Nanobody substitutions at the surface of a PqqD family protein

The target was a PqqD family protein from Bacillota, or possibly one domain of it. All structures and binding outcomes described here came from prediction, and none was measured.

Target sequence: MYKLNEEKMFYDIADGQAIVINFVTGMYYGASALGSMVLDALMQGKAPKQIVDLIKNNEGCVVDIDQRVERFIAALTEKEIFISDDQPYSQESMGDFVVVDGDYSLELNEFAEVQDLLLADPVHDVEADMGWPRLKEED

Starting nanobody (VHH): EVQLVESGGGLVQTGDSLRLSCAASGSVFNIRLMAWFRQAPGKQRELVARVDSNGRTRYADFAKVRFTISRDTAKQTVYLQMSSLRPEDTAVYYCAVIARLQLYWGQGTQVTVSS

This is the structural model for those sequences.
Amino acid sequence: MYKLNEEKMFYDIADGQAIVINFVTGMYYGASALGSMVLDALMQGKAPKQIVDLIKNNEGCVVDIDQRVERFIAALTEKEIFISDDQPYSQESMGDFVVVDGDYSLELNEFAEVQDLLLADPVHDVEADMGWPRLKEED
Amino acid sequence: EVQLVESGGGLVQTGDSLRLSCAASGSVFNIRLMAWFRQAPGKQRELVARVDSNGRTRYADFAKVRFTISRDTAKQTVYLQMSSLRPEDTAVYYCAVIARLQLYWGQGTQVTVSS
Repeated sequence: MYKLNEEKMFYDIADGQAIVINFVTGMYYGASALGSMVLDALMQGKAPKQIVDLIKNNEGCVVDIDQRVERFIAALTEKEIFISDDQPYSQESMGDFVVVDGDYSLELNEFAEVQDLLLADPVHDVEADMGWPRLKEED
Repeated sequence: EVQLVESGGGLVQTGDSLRLSCAASGSVFNIRLMAWFRQAPGKQRELVARVDSNGRTRYADFAKVRFTISRDTAKQTVYLQMSSLRPEDTAVYYCAVIARLQLYWGQGTQVTVSS
């Protein structure tokens, strides 16, 4: 199983947009809508095969989705965003993976400035809600 | 902009305790993370401890037993209580904060532990 490298990385997701910040380099990382859903499922400990099977439920799924998921995970590991963990994969159910507009891209994008990341996917609620989901409010 | 002011560093003896403080000011709403890092001469900066907006903490292995991070949300201040200090803890200690997707760093406070 993979887990977030919490010693170097901060992760958050808002309106389907995943954001990773590397404390050491100051770099930001983002992905497509599908990539954000895959990243979030991996953060919850879901098995890559389970993720691939769910994506394949979309009519017209690309034939190489297995390889795309594999390459996406490799990119996350190469950037040290993910590290190996001995924990078993989660067996909890996942929600559906609905692919919008046939966009099966799964590339990890790196940005030196948060503004560059926001410009790459400007439609997701940055104007309305500052772009950050609220975590549970407990003090 | 967020401004970070660290304090509480100094020269101490092996076995002593120190409490570091970092006060955040300026545009301090929506702080998602407060953290302490350290950097010894010739080494890379490394995480010591972090606390998120829900109060969840994470410690580096070397810090798990001897150090405690805490946050005062009313003062927007993060603390690092260090006990049983050793010479290998000698470093500049940096405060870090994530607010509005931005990462901010303090200027650092020196901690020196003599044998």

Residues are numbered sequentially along each chain, not by an antibody scheme. The site on the target combined hydrophobic strand residues (F10, I19, I21) and a loop phenylalanine (F23) with the acidic E6 and D12.

In the starting binder, R32 and L33 of CDR1 lay against target F10, with R32 also pairing with D12 and L33 reaching F23. In CDR2, R50 hydrogen-bonded to the backbone of target E6 and M9, and R58 formed a salt bridge with E6. From CDR3, I98 covered target F10, I21 and F23, L101 met I19 and W132, and L103 joined framework F37 against F23. Each step made substitutions in the best binder so far, called the reference, and was compared with it.

The first step combined R58H and L103Q, and predicted affinity was essentially unchanged. H58 replaced the salt bridge to target E6 with a hydrogen bond, while Q103 left F23 for I21 and Y28. The binder shifted, bringing its D61 near the like-charged target E7. Gains and losses may have cancelled, and the starting design remained the reference.

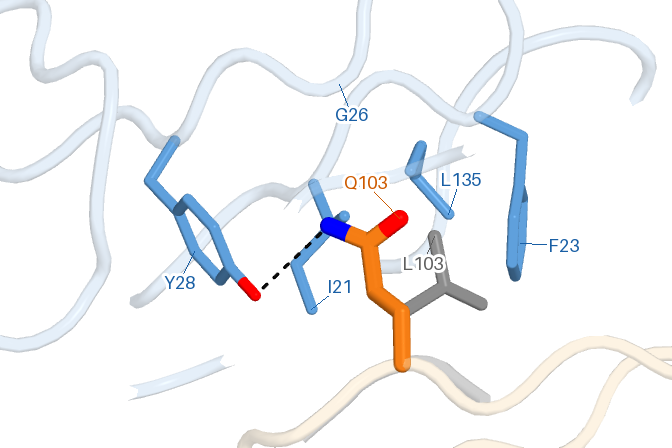
L103Q near target I21, F23 and Y28, with the old binder laid onto the new pose; in close-ups the old side chain is gray, the new one orange and target residues blue. Each close-up shows one of several predicted models, with close polar atoms joined by dashes; the description keeps to bonds found in a majority of the models.

R32K, in CDR1, increased predicted affinity and became the reference. Lysine kept both the contact with target F10 and the salt bridge to D12, while the pose adjusted and framework W105 reached F23. The slimmer cationic group may have let the binder settle more closely against the hydrophobic patch.

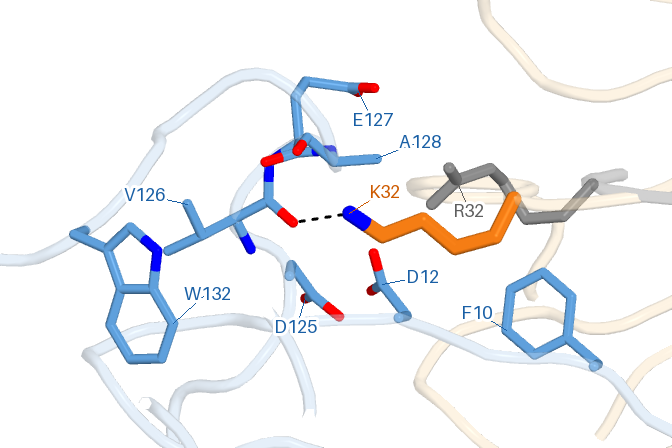
R32K beside target F10 and D12.

At the same position, K32Y sharply decreased predicted affinity. The complex could no longer be modelled reliably. Tyrosine cannot form a salt bridge with target D12, and its ring may have fitted poorly where a flexible chain had lain along F10.

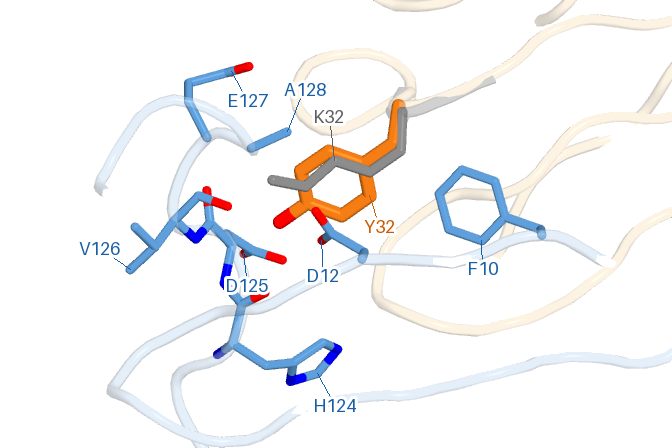
K32Y, overlaid on the earlier pose, with target F10 and D12.

Pairing R50L with I98M also brought a large decrease in predicted affinity, and left the binder's placement uncertain. Leucine could not supply the hydrogen bonds from R50 to the target backbone, and methionine altered the side chain spanning F10, I21 and F23. This step alone could not apportion the loss.

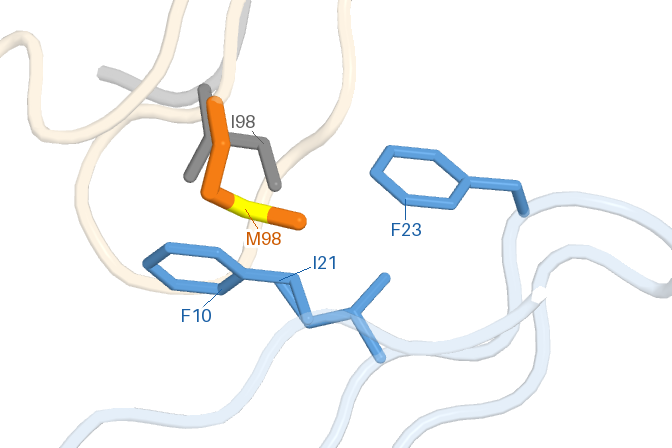
I98M, overlaid on the earlier pose, with target F10, I21 and F23.

When R50L was combined with S53A, predicted affinity again fell steeply. No dependable pose emerged. Since binder S53 in CDR2 had no steady contact with the target, the missing R50 hydrogen bonds were the likelier cause.

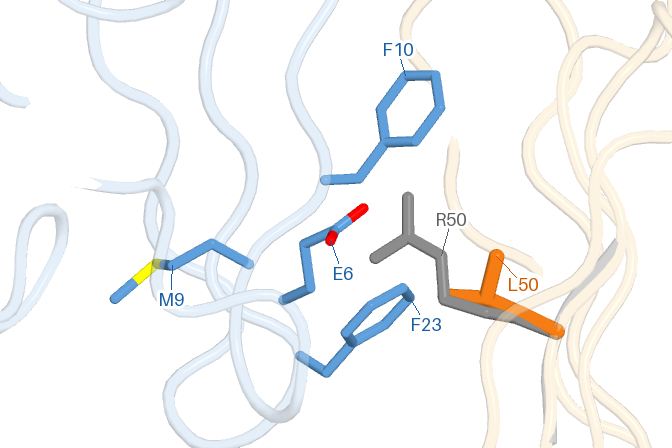
R50L, overlaid on the earlier pose, with target E6, M9, F10 and F23.

R50K together with R58G decreased predicted affinity greatly. In a shifted pose, K50 formed a salt bridge with target E6 in place of the backbone hydrogen bonds, and G58 lost hold of E6 altogether. Arginine can donate hydrogen bonds across a broad, flat group that lysine cannot reproduce, although the glycine may have contributed to the loss.

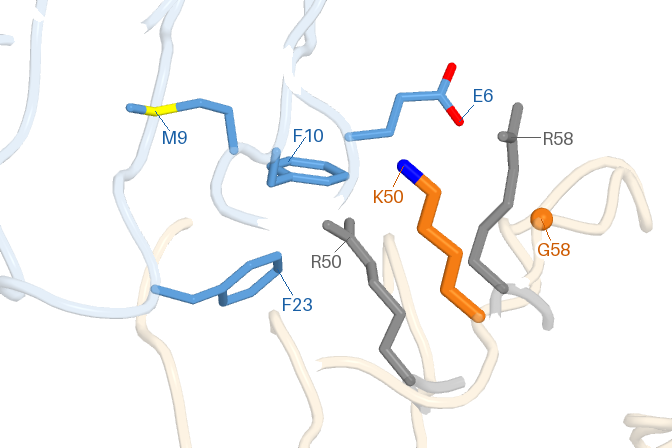
R50K and R58G near target E6 and M9.

The next step, F29N with I98L, decreased predicted affinity. Position 29 in CDR1 had no steady target contact with either side chain. L98 retained target F10 and I21 but lost F23, and as the binder moved, L103 left I21 and W105 left F23. Moving the branch point of the side chain at 98 plausibly loosened the whole cluster, though that substitution was not isolated.

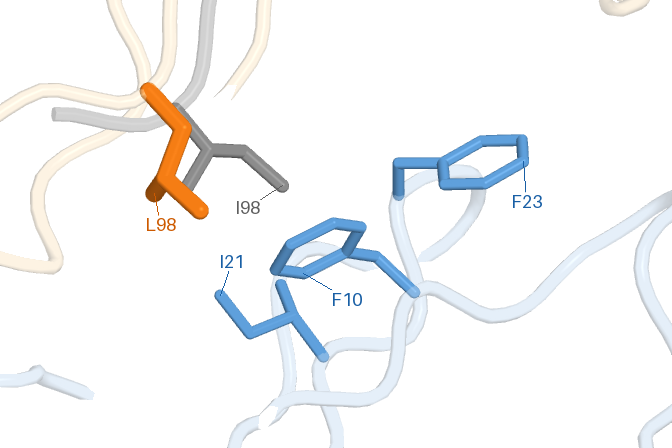
I98L with target F10, I21 and F23.

Predicted affinity also decreased with L33M. Leucine had bridged target F10 and F23, whereas methionine reached only F10. The pose changed so that binder L47 met F23, but I98 and W105 lost that ring and R58 no longer lay against E6. A compact, branched side chain seemed better suited to spanning the two phenylalanines.

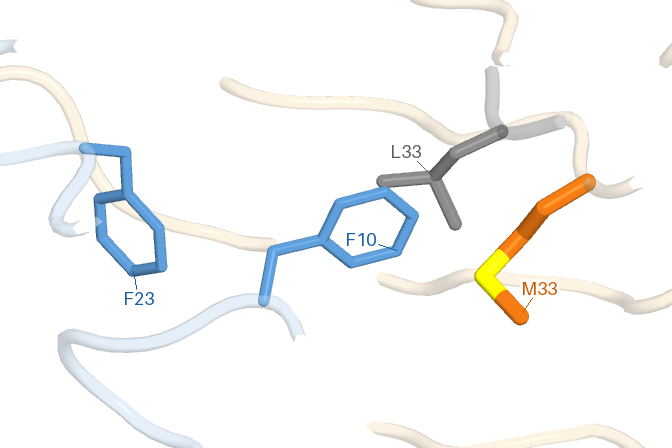
L33M with target F10 and F23.

R50N on its own produced a large decrease in predicted affinity. The binder had no well-defined position. Asparagine can donate hydrogen bonds, but it is uncharged and was probably too short to reach the backbone of target E6 and M9.

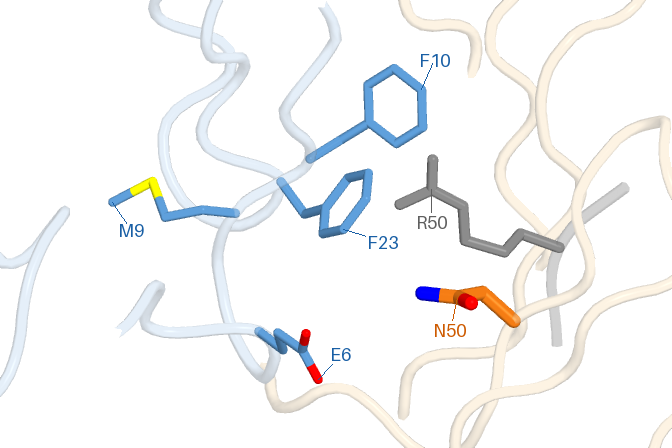
R50N near target E6, M9, F10 and F23.

With R50I and R58Q, predicted affinity dropped far below that of the reference. The pair removed both arginines that had engaged target E6, and no trustworthy complex resulted. Isoleucine offered no side-chain donor for the target backbone, and glutamine no charge for the carboxylate.

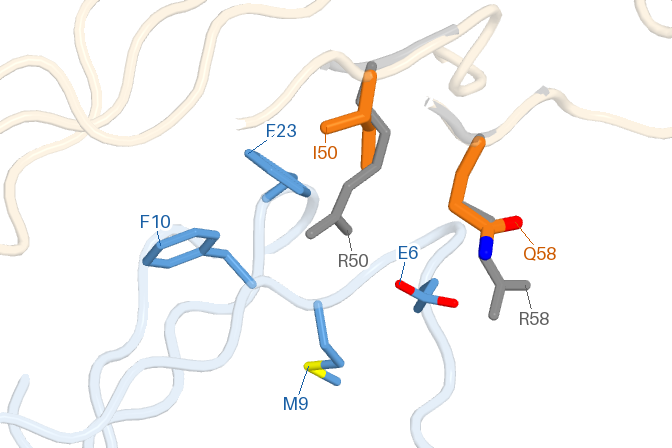
R50I and R58Q, overlaid on the earlier pose, near target E6 and M9.

In CDR3, R100I decreased predicted affinity. The pose shifted, but neither residue touched the target consistently, so the contacts did not explain the result.

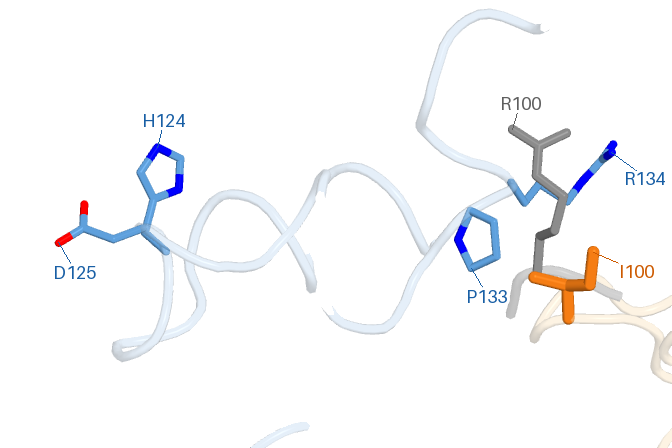
R100I near target H124, D125, P133 and R134.

I98T and L101V together decreased predicted affinity severely. The docking became unreliable. Threonine put a hydroxyl among target F10, I21 and F23, and valine shortened the side chain that had met I19. Both substitutions reduced the hydrophobic surface of CDR3, and either could have been responsible.

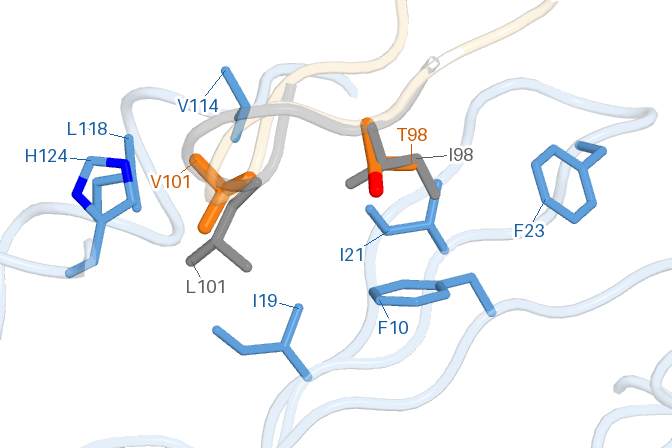
I98T and L101V, overlaid on the earlier pose, with target F10, I19, I21 and F23.

A large decrease in predicted affinity followed L101I with L103W. I101 added target V114 and L118 to its contact with I19, and W103 added W132 to I21 and F23. In the altered pose, binder R45, R100 and W105 found new partners in P133, D15 and W132, respectively. However, I98 and W105 lost F23, and L47 lost target E7. The new contacts apparently did not compensate for disturbing the arrangement around F23.

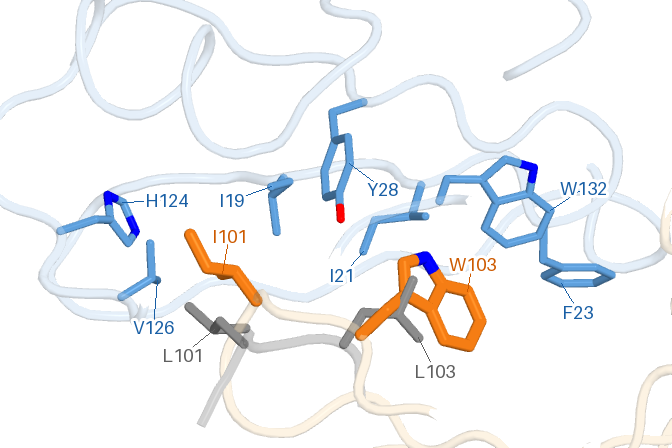
L101I and L103W, with the old binder laid onto the new pose, near target I19, I21, F23 and W132.

For F29V with I98S, predicted affinity decreased steeply. No binding mode could be assigned with confidence. F29 had made no steady contact, so suspicion fell mainly on the small, polar serine, which could hardly cover target F10, I21 and F23.

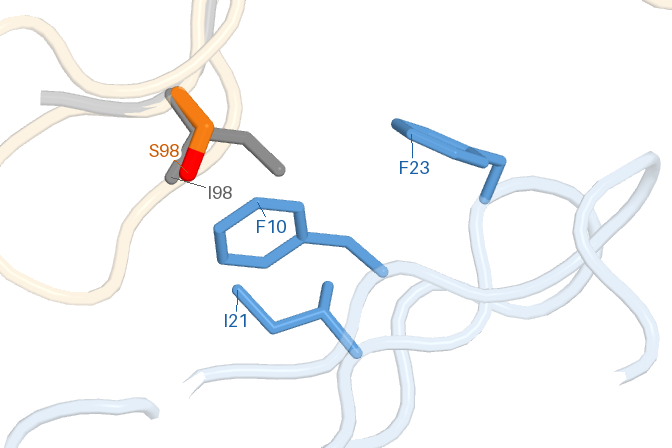
I98S, overlaid on the earlier pose, with target F10, I21 and F23.

Combining S53T and L103Y led to much lower predicted affinity. The pose was again uncertain. S53 had not engaged the target, whereas L103 had rested against I21 and F23, where a rigid aromatic ring may have been hard to accommodate.

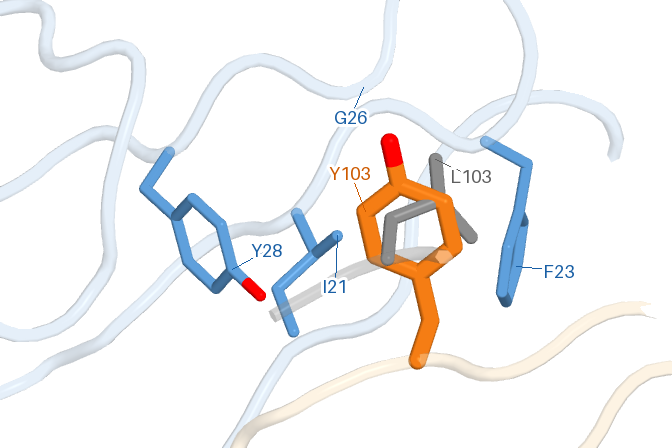
L103Y near target I21, F23 and Y28.

R50L alone decreased predicted affinity sharply. With no donor for the backbone of target E6 and M9, the binder found no reliable placement. This substitution was therefore sufficient to account for the two earlier losses that included it, leaving the effects of I98M and S53A unresolved.

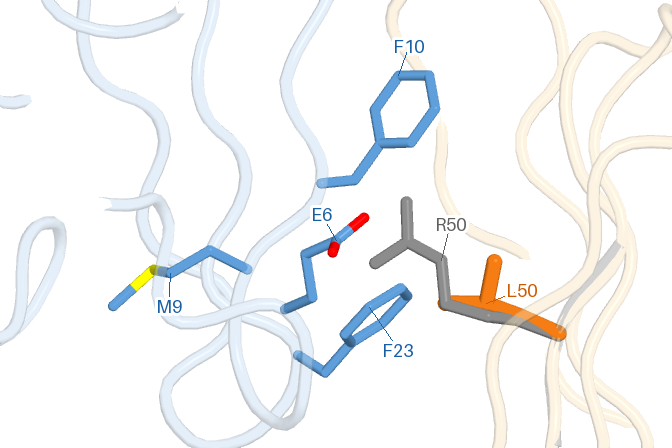
R50L alone, overlaid on the earlier pose, with target E6, M9, F10 and F23.

F29N with L101Y increased predicted affinity, and both were carried into the new reference. Where L101 had touched only target I19, Y101 lay against F10, D12, A14 and I19, hydrogen-bonded to D12 and made a backbone hydrogen bond with Y28. A ring bearing a hydroxyl suits such a boundary between hydrophobic and acidic surface. N29 again made no steady contact, making the tyrosine the likelier source of the gain, although it was not tested alone.

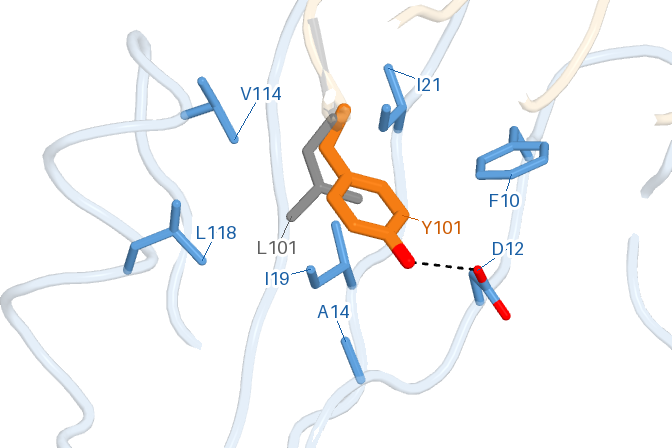
L101Y with target F10, D12, A14 and I19.

R58V and R100S then increased predicted affinity, and this variant became the reference. V58 still rested against target E6 but gave up the salt bridge, and S100, like the arginine before it, had no steady partner. These contacts did not explain the increase, and neither substitution could be credited separately.

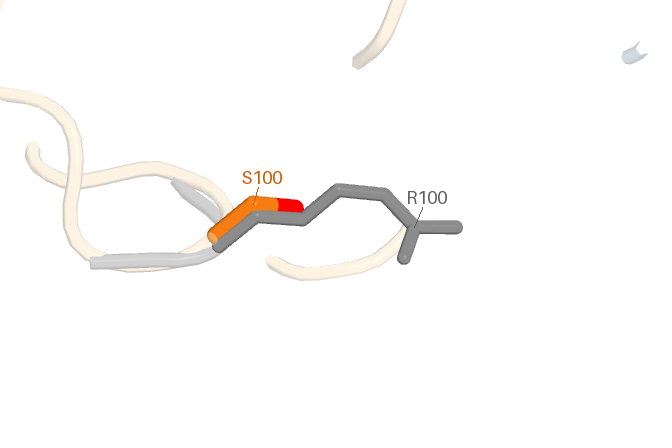
R100S, with no target residue close enough to be drawn.

This was the best design overall. It carried F29N, R32K, R58V, R100S and L101Y, and its predicted affinity was far above that of the start.

Final nanobody: EVQLVESGGGLVQTGDSLRLSCAASGSVNNIKLMAWFRQAPGKQRELVARVDSNGRTVYADFAKVRFTISRDTAKQTVYLQMSSLRPEDTAVYYCAVIASYQLYWGQGTQVTVSS

Its interface was modelled with confidence. Binder R56 formed a salt bridge with target E6, perhaps standing in for R58, and L47 touched E7. Y101 retained F10, D12 and I19, while the backbone hydrogen bond with target Y28 came from L103.

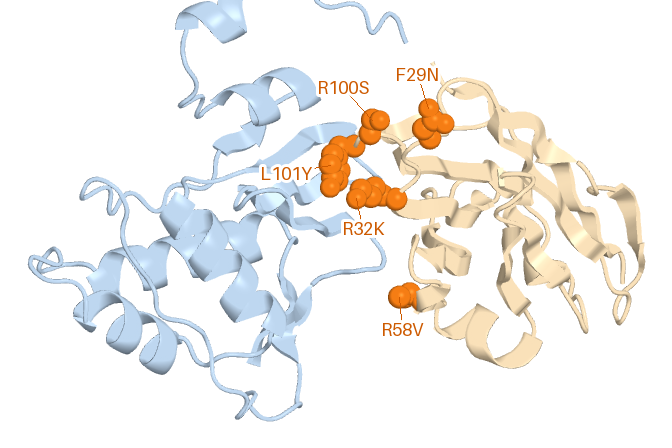
The final complex, with the target in pale blue, the binder in pale orange and side chains that differ from the start as orange spheres.

Taken together, the predictions favored a binder that covered target F10, I21 and F23 with branched aliphatic side chains at L33, I98 and L103, supported by framework F37 and W105 around F23. They favored arginine at binder position 50, for its hydrogen bonds to the backbone of target E6 and M9; every variant that replaced it fared far worse. Beside target D12, they preferred a positive side chain at 32, lysine over arginine, and probably tyrosine at 101. Position 58 was more permissive and did not need a salt bridge.

The predictions disfavored tyrosine at 32, methionine at 33 and isoleucine at 100. From paired substitutions only, they also argued against small polar residues at 98 and large aromatics at 103. Additional contacts elsewhere on the target were not favored when they came with a looser hold on F23.